A minibinder against an anti-sigma factor antagonist from Tissierellia

The target, an anti-sigma factor antagonist from Tissierellia or possibly one domain of it, has this sequence: MFNIDFQENGELVVSLSGDLDINTVKQFQDEVLKNYSQVDKDFVFDLKDLDYIDSTGLGAIITVYKEVNDKGYKLRVINAKKNVRKLFFITELDSLFEIGE

The starting design is a helical minibinder of 81 residues: QRRRRLSREERVRVFEEFFERGGDRDRERFSRFFSDFDEEVRELYEDDDDDDDDGREERLREIDRTLDSILIAIARLLAAQ

Here is the predicted structure of the unmutated complex.
């Protein structure tokens, strides 16, 4: 089951769990818009509990990045599991935003 | 086209433009282009023996090749508009 949680502490920390794919991407987009309709701080995606991401999910992350970057803020990803982390590097998204530990 | 490899910058830009322009319908249409990529991604996640680094590396190379082919096709589609 896909879940998303928001916590603010100087940055907006968005914790994702489950699968981010074609079946869940609409929920992801709706929840981000509902909870953060105006970008006014840096974003962090905490992927420690994200089990699966595919092309649809990666695209959704890129869309959020573009909004955050267009407003002059930074986006970074932390705690991605091994295979998820590899997909960020294969797609070369590490050239757009930081892929941390 | 014989060339199978976009530059690093080209791959990222095509990926950005593909998803920036799409609404739900456009994204669903383009997700059929990514069906082979998504299938190979699911295979990467399948539980195989954990000590086969050569097998994992080969699956990652296959994913990379599939992605490059998809992005070239998308770039041609975007240029035709």
């Amino acid at each position: 089951m896909f879940n998303i949680d928001f916590q603010e502490n100087g940055e907006l920390v968005v914790s994702l769990s489950g699968d981010l794919d074609i079946n869940t991407v609409k929920q992801f987009q709706d929840e981000v818009l509902k909870n953060y309709s105006q970008v006014d701080k840096d974003f962090v995606f905490d992927l420690k509990d994200l089990d699966y991401i595919d092309s649809t999910g990666l695209g959704a992350i890129i869309t959020v990045y573009k909004e955050v970057n267009d407003k002059g803020y930074k986006l970074r990803v932390i705690n991605a599991k091994k295979n998820v982390r590899k997909l960020f590097f294969i797609t070369e998204l590490d050239s757009l935003f930081e892929i941390g530990e | 086209q014989r060339r199978r490899r976009l530059s690093r910058e080209e791959r990222v830009r095509v990926f950005e433009e593909f998803f920036e322009r799409g609404g739900d319908r456009d994204r669903e249409r383009f997700s059929r282009f990514f069906s082979d990529f998504d299938e190979e991604v699911r295979e990467l996640y399948e539980d195989d023996d954990d000590d086969d680094d050569d097998g994992r590396e080969e699956r990652l190379r296959e994913i990379d090749r599939t992605l490059d082919s998809i992005l070239i096709a998308i770039a041609r589609l975007l240029a035709a508009q």

The site is largely helical. One target helix presents S55, G59, I62 and K66, with Y52 and D54 in the loop leading into it. A neighboring stretch supplies N83, V84, K86, L87, I90 and T91, followed by the acidic E92. The binder's first helix lies against target G59, I62, K66 and E92, its second runs from S55 to Y52 and N83, and its third meets K86, I90 and T91. None of these binders has been made or tested, and every structure and effect on binding is a prediction. Each candidate is built on the best design so far, and edits are always to the binder.

The first candidate, Y45F/L67F, is predicted to bind better than the starting design. In the second helix, Y45 rests against target Y52, N83, V84 and L87 and forms a hydrogen bond to the backbone of I53. Phenylalanine gives up that bond, keeps the packing and also reaches target D51. In the third helix, L67 touches target I90 and T91, whereas F67 rests on T91 alone. Binder E57 also gains a salt bridge to target K86. Both positions now hold nonpolar rings, though this comparison cannot divide the credit between them. Both edits are carried forward.

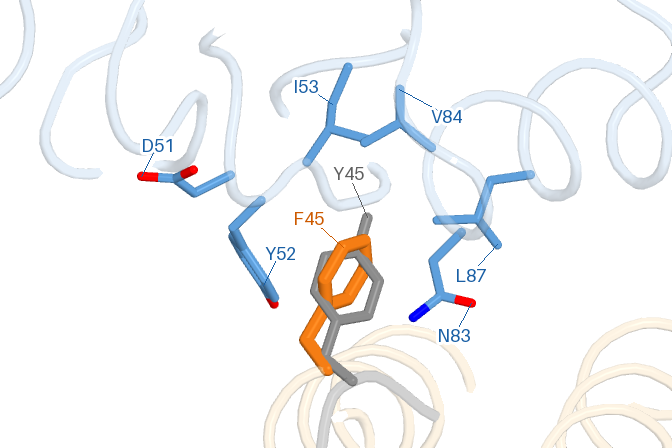
Y45F beside target D51, Y52, I53, N83, V84 and L87, with the old side chain in gray, the new one in orange and the target's residues in blue. Dashes in these pictures mark polar contacts in a single prediction; the text goes by what most predictions agree on, which may be fewer bonds.

The modelling classes L44M/F67L as affinity-reducing. At the end of the second helix, methionine keeps the contact of L44 with target N83 and extends to L87. Leucine at 67 recovers target I90, but the salt bridge from binder E57 to target K86 disappears. The edited residues touch more of the target to no benefit, and either could be responsible. Neither edit is kept.

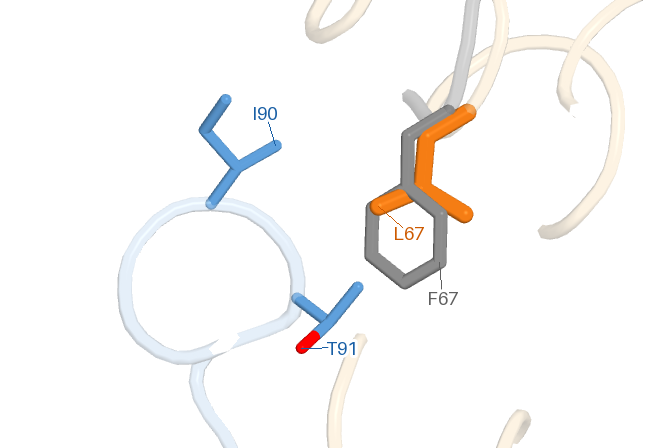
F67L beside target I90 and T91.

Checked in silico, F34D/D38E looks like a severe downgrade. Both residues lie in the second helix, where F34 covers target S55 and D38 sits against D54 while forming hydrogen bonds to the side chain and backbone of S55. The candidate cannot be placed reliably on the target, so its contacts are unknown. Trading a ring for another carboxylate near target D54 may be costly, as may lengthening the acid already there.

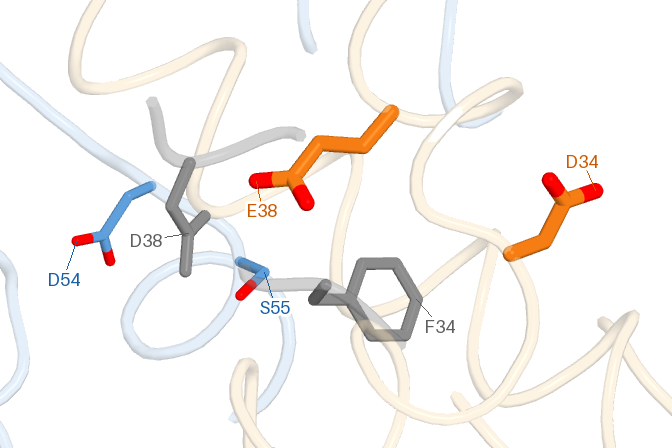
F34D and D38E near target D54 and S55, with the variant laid onto the earlier design's pose.

Against the best design so far, F37L/D64V is predicted to be far worse. F37, in the second helix, spans target S55, L58 and T91, while D64, in the third, only grazes I90. Again no dependable binding arrangement emerges. The ring bridges two parts of the site, which makes its loss the more likely cause, although the edits are not separated.

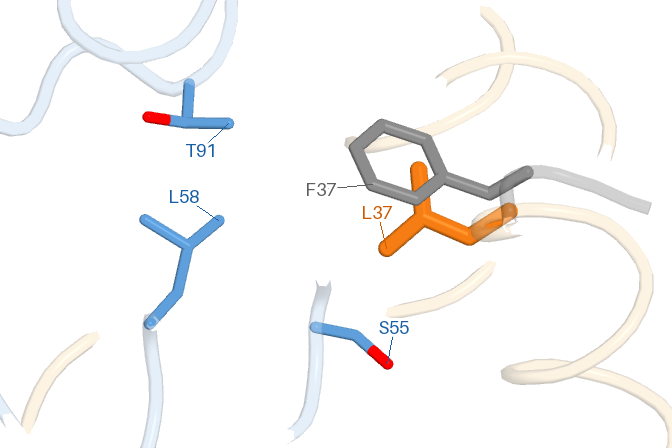
F37L beside target S55, L58 and T91.

D48A is classed as neutral for predicted affinity. D48 lies in the acidic loop between the second and third helices and forms a hydrogen bond to target N83, whereas alanine makes no lasting contact. A bond from a flexible loop may be worth little when water can take its place. The best design so far keeps D48.

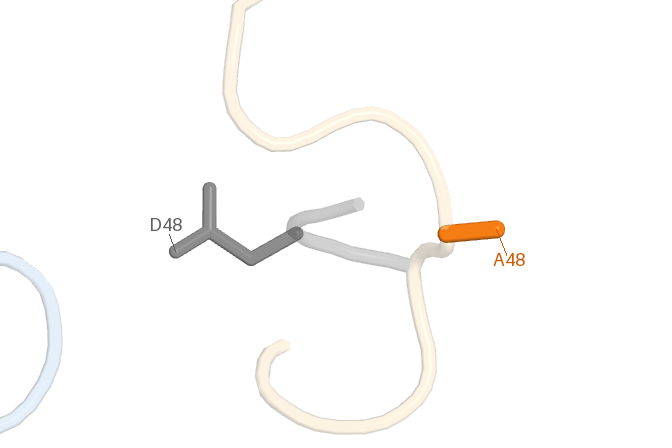
D48A, with the old binder laid onto the new pose and no target residue close enough to be drawn.

In silico, E16K/F45V looks like a step down. E16, in the first helix, brushes target I62, K66 and L96. Lysine, which carries the same charge as target K66, loses even this light touch. Valine at 45 retains only target Y52 and lets go of D51, N83, V84 and L87. The smaller side chain probably leaves that pocket underfilled, but the charge reversal may contribute.

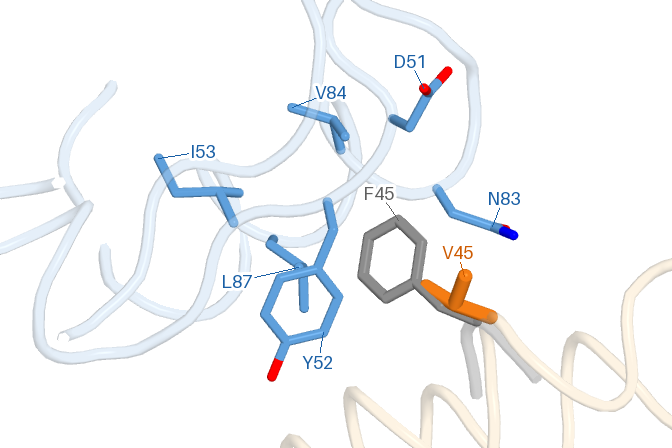
F45V among target D51, Y52, I53, N83, V84 and L87.

F19L/F45I is predicted to fall far below the best design so far. In the first helix, leucine at 19 still lies on target G59, as phenylalanine does. Isoleucine at 45, like valine, holds only target Y52, and binder E57 loses its salt bridge to target K86. The shared pattern suggests that a branched aliphatic side chain lacks the reach of a ring here. The contacts do not settle how much of the larger drop comes from F19L.

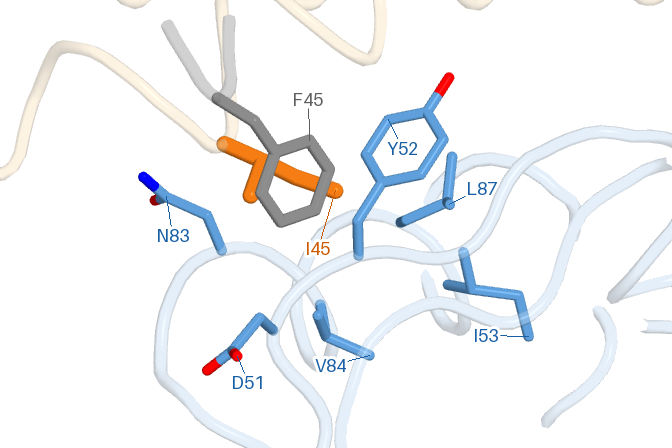
F45I among target D51, Y52, I53, N83, V84 and L87.

The prediction for L60D is reduced affinity. L60, in the third helix, lies across target K86 and I90. Aspartate forms a salt bridge with K86 but leaves I90, and the bridge from binder E57 to that same lysine is lost. The edit appears to exchange one ion pair for another while sacrificing nonpolar packing, so L60 stays.

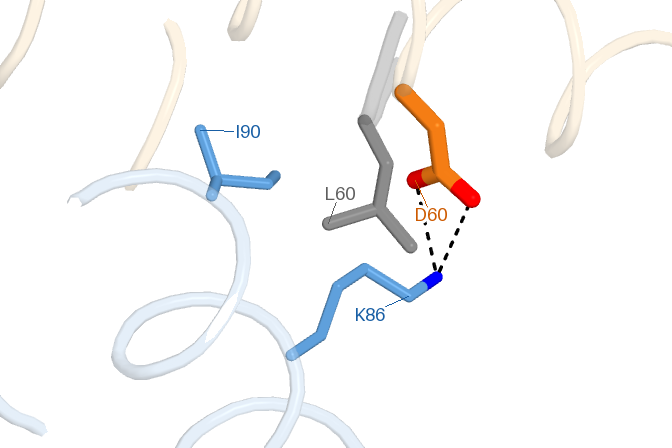
L60D beside target K86 and I90.

Checked computationally, D47F looks like an upgrade. D47, in the loop after the second helix, has no persistent contact with the target. With phenylalanine there, the backbones of binder residues 47 and 44 both form hydrogen bonds to target N83, and binder R8 gains a salt bridge to target E92. Meanwhile binder F45 slips from target L87, and binder I63 from target I90. The new ring shows no packing on the target, so the benefit may be indirect, perhaps through a better seating of this highly acidic loop. D47F is carried forward.

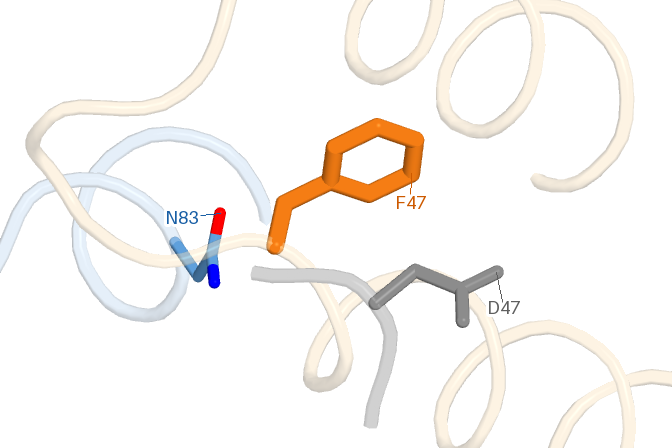
D47F beside target N83.

Compared with this new best design, F67N is predicted to bind worse. F67 rests firmly on target T91, whereas asparagine scarcely reaches it. Binder R11 also loses its hydrogen bond to the backbone of target I90. The ring may therefore both cover T91 and help hold the first helix in position.

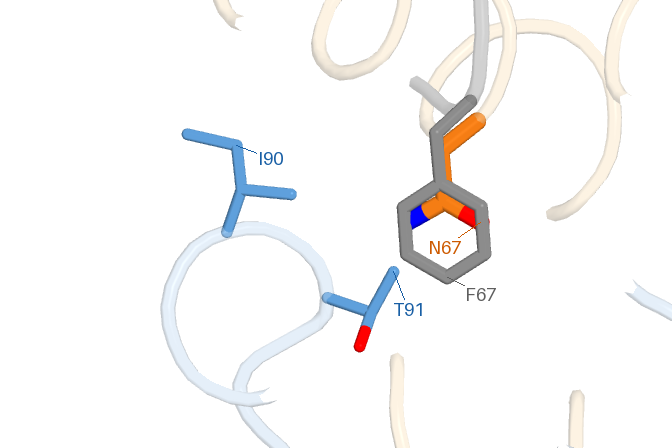
F67N beside target I90 and T91.

F45Y, which restores the starting residue, is classed as affinity-reducing in the model. Tyrosine regains target L87 and the hydrogen bond to the backbone of I53, keeps Y52, N83 and V84, and loses D51. This edit isolates position 45 and shows that phenylalanine is preferred in the present design. The bond may not repay the cost of taking the hydroxyl out of water, though the contacts alone do not establish this.

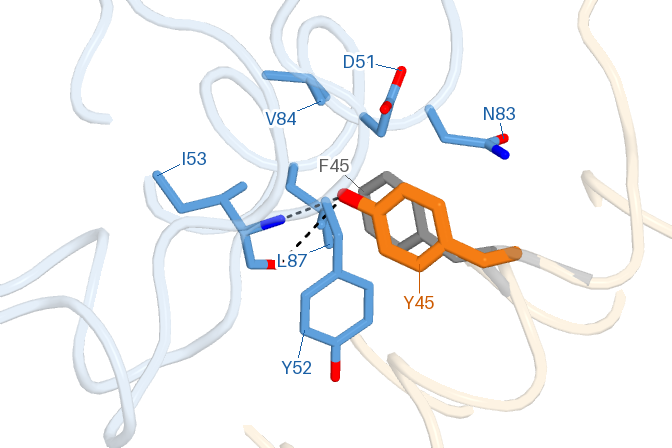
F45Y among target D51, Y52, I53, N83, V84 and L87.

Examined in silico on its own, D38E looks like a major downgrade. Aspartate tolerates the like charge of target D54 while bonding to the side chain and backbone of S55, but the glutamate version finds no trustworthy position on the target. The charge is unchanged, so geometry is the probable cause, with one extra methylene carrying the carboxylate beyond its partners. This edit could by itself account for the outcome of F34D/D38E.

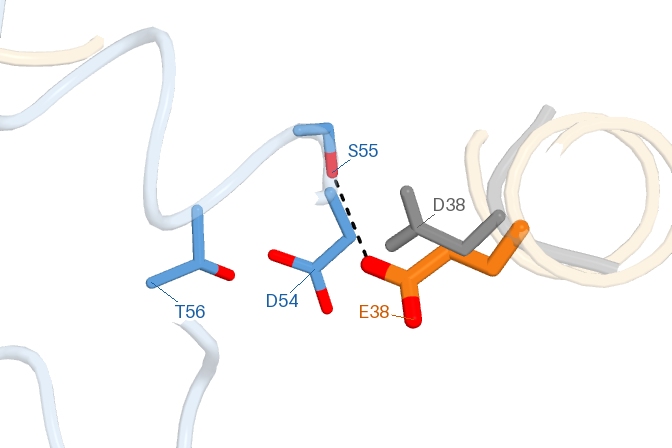
D38E beside target D54, S55 and T56.

F37Y is predicted to be worse than the best design so far. Tyrosine keeps target S55 but loses L58 and T91, and new contacts from binder L44, F45 and I63 to target L87 do not compensate. The likely reading is that this largely nonpolar spot fits phenylalanine closely and has no good place for a hydroxyl.

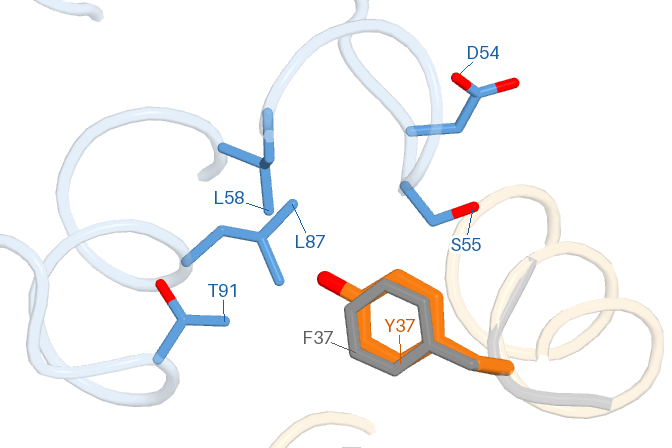
F37Y near target D54, S55, L58, L87 and T91.

The modelling classes F19W as affinity-enhancing. F19 touches only target G59, whereas tryptophan spreads across T56, G59 and A60 and forms hydrogen bonds to T63 and the backbone of G59. Glycine and alanine leave a shallow, open patch on a helix, which suits a broad, flat ring, and the indole NH adds a donor that phenylalanine lacks. F19W is carried forward.

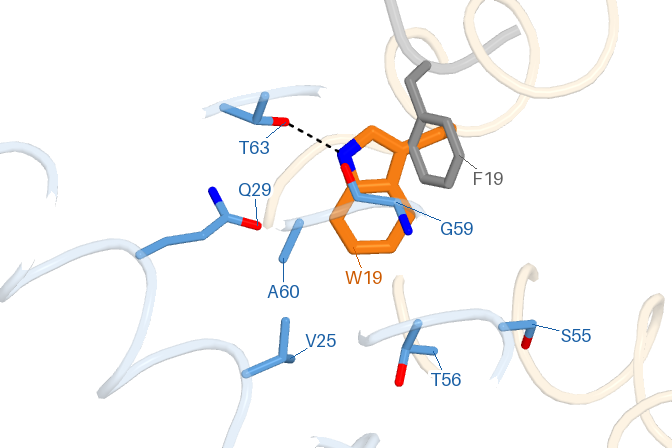
F19W near target V25, Q29, S55, T56, G59, A60 and T63.

Checked in silico, S31A looks like a wash. S31, in the second helix, only skims target I22 and T56, and alanine still skims T56. The hydroxyl seems to contribute little at this edge of the site, and the edit is not adopted.

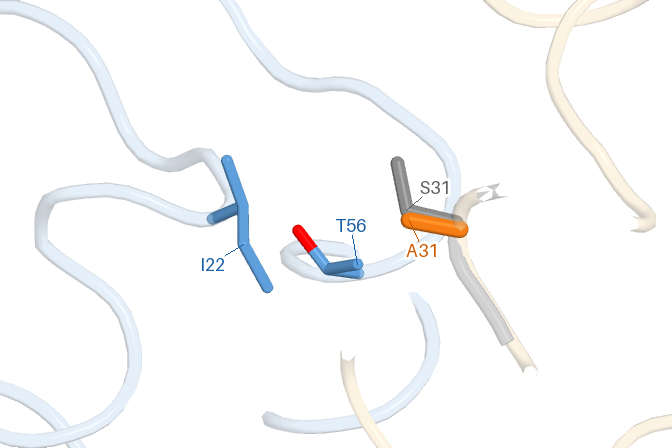
S31A near target I22 and T56.

Set against the best design so far, F34E/E57D is predicted to bind worse. Glutamate at 34 all but loses the contact that the ring makes with target S55, while aspartate at 57, in the third helix, preserves the salt bridge to target K86. The first helix also shifts its hold: binder R11 now lies against target E92 but loses its bond to I90, and binder R8 and V12 no longer pack against E92. The surviving bridge points to F34E as the likelier cause, without isolating it.

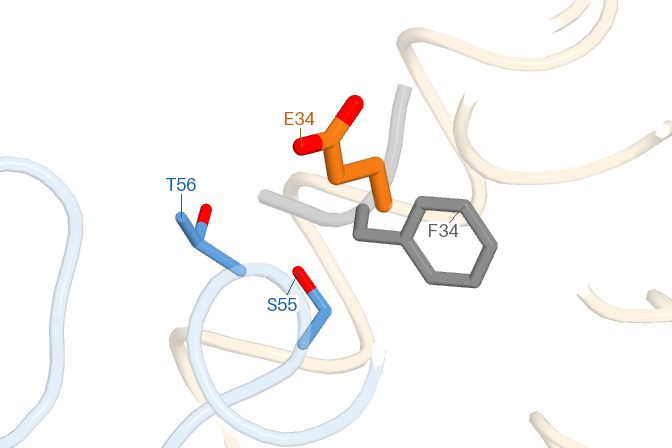
F34E beside target S55 and T56.

F67S is classed as strongly reducing the predicted affinity. Like asparagine, serine hardly touches target T91, and binder R11 again loses its bond to the backbone of target I90. This time binder R8 and V12 also lose their packing against target E92. Both small polar replacements thus loosen the first helix, consistent with a supporting role for the ring.

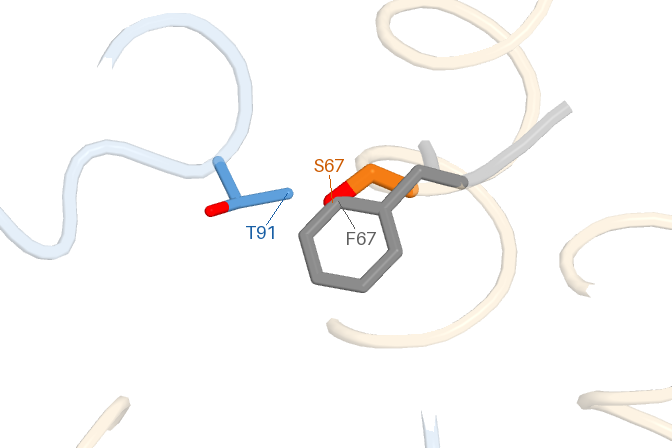
F67S beside target T91.

In silico, D52P looks like an even trade. The position lies in the binder's loop just before the third helix, and neither residue stays in contact with the target. The loop apparently accepts proline's rigidity and the loss of a charge without benefiting, and D52 is retained.

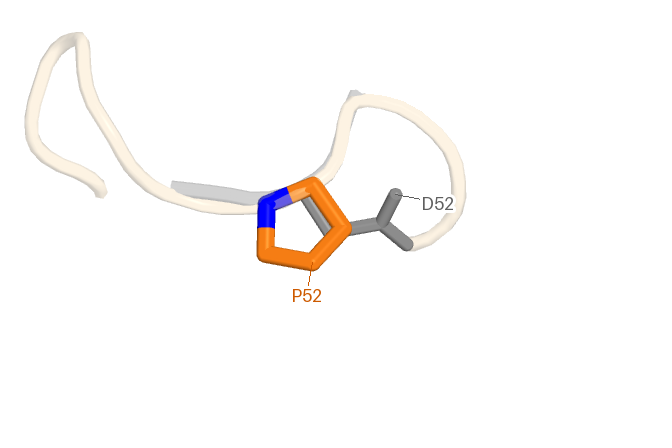
D52P, with no target residue close enough to be drawn.

E9A is predicted to be about equivalent to the best design so far. Although position 9 is in the first helix, neither glutamate nor alanine engages the target in a sustained way, which probably explains the indifference. The edit is not kept.

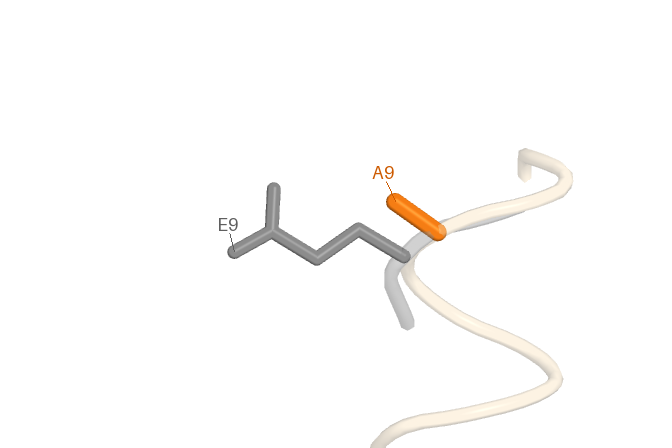
E9A, with no target residue close enough to be drawn.

The best design overall carries F19W/Y45F/D47F/L67F. It is predicted to bind far better than the starting design, and its interface is modelled with confidence.

Its sequence is: QRRRRLSREERVRVFEEFWERGGDRDRERFSRFFSDFDEEVRELFEFDDDDDDDGREERLREIDRTFDSILIAIARLLAAQ

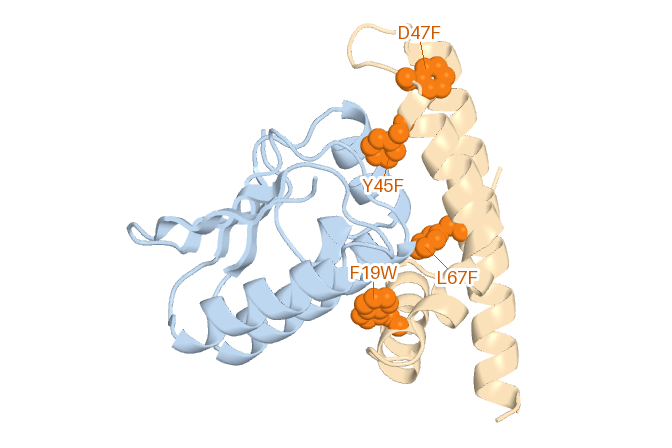
The whole final complex, with the target in pale blue, the binder in pale orange and the side chains that differ from the start as orange spheres.

The predictions favor a binder that covers this target with aromatic rings around a precisely placed polar anchor. That anchor is the short aspartate at binder position 38, bonded to target S55. Tryptophan suits position 19, over the open patch at target G59 and A60. Phenylalanine suits position 37, against target L58 and T91, position 45, among target Y52, N83 and V84, and position 67, on target T91. Leucine at 60 keeps target I90 covered. Phenylalanine is also favored at 47, apparently indirectly, and at 34, on evidence from paired edits only. Around these, binder R8, E20 and E57 pair with target E92, K66 and K86, while the single substitutions at binder positions 9, 31, 48 and 52 change little.

The predictions argue against lengthening the acid at 38, adding a hydroxyl to the ring at 37 or 45, and placing a small polar residue at 67. Aliphatic replacements for the rings also fare poorly, although each is seen only alongside another edit. A new hydrogen bond or salt bridge is no assurance of better predicted binding, especially when it costs nonpolar packing.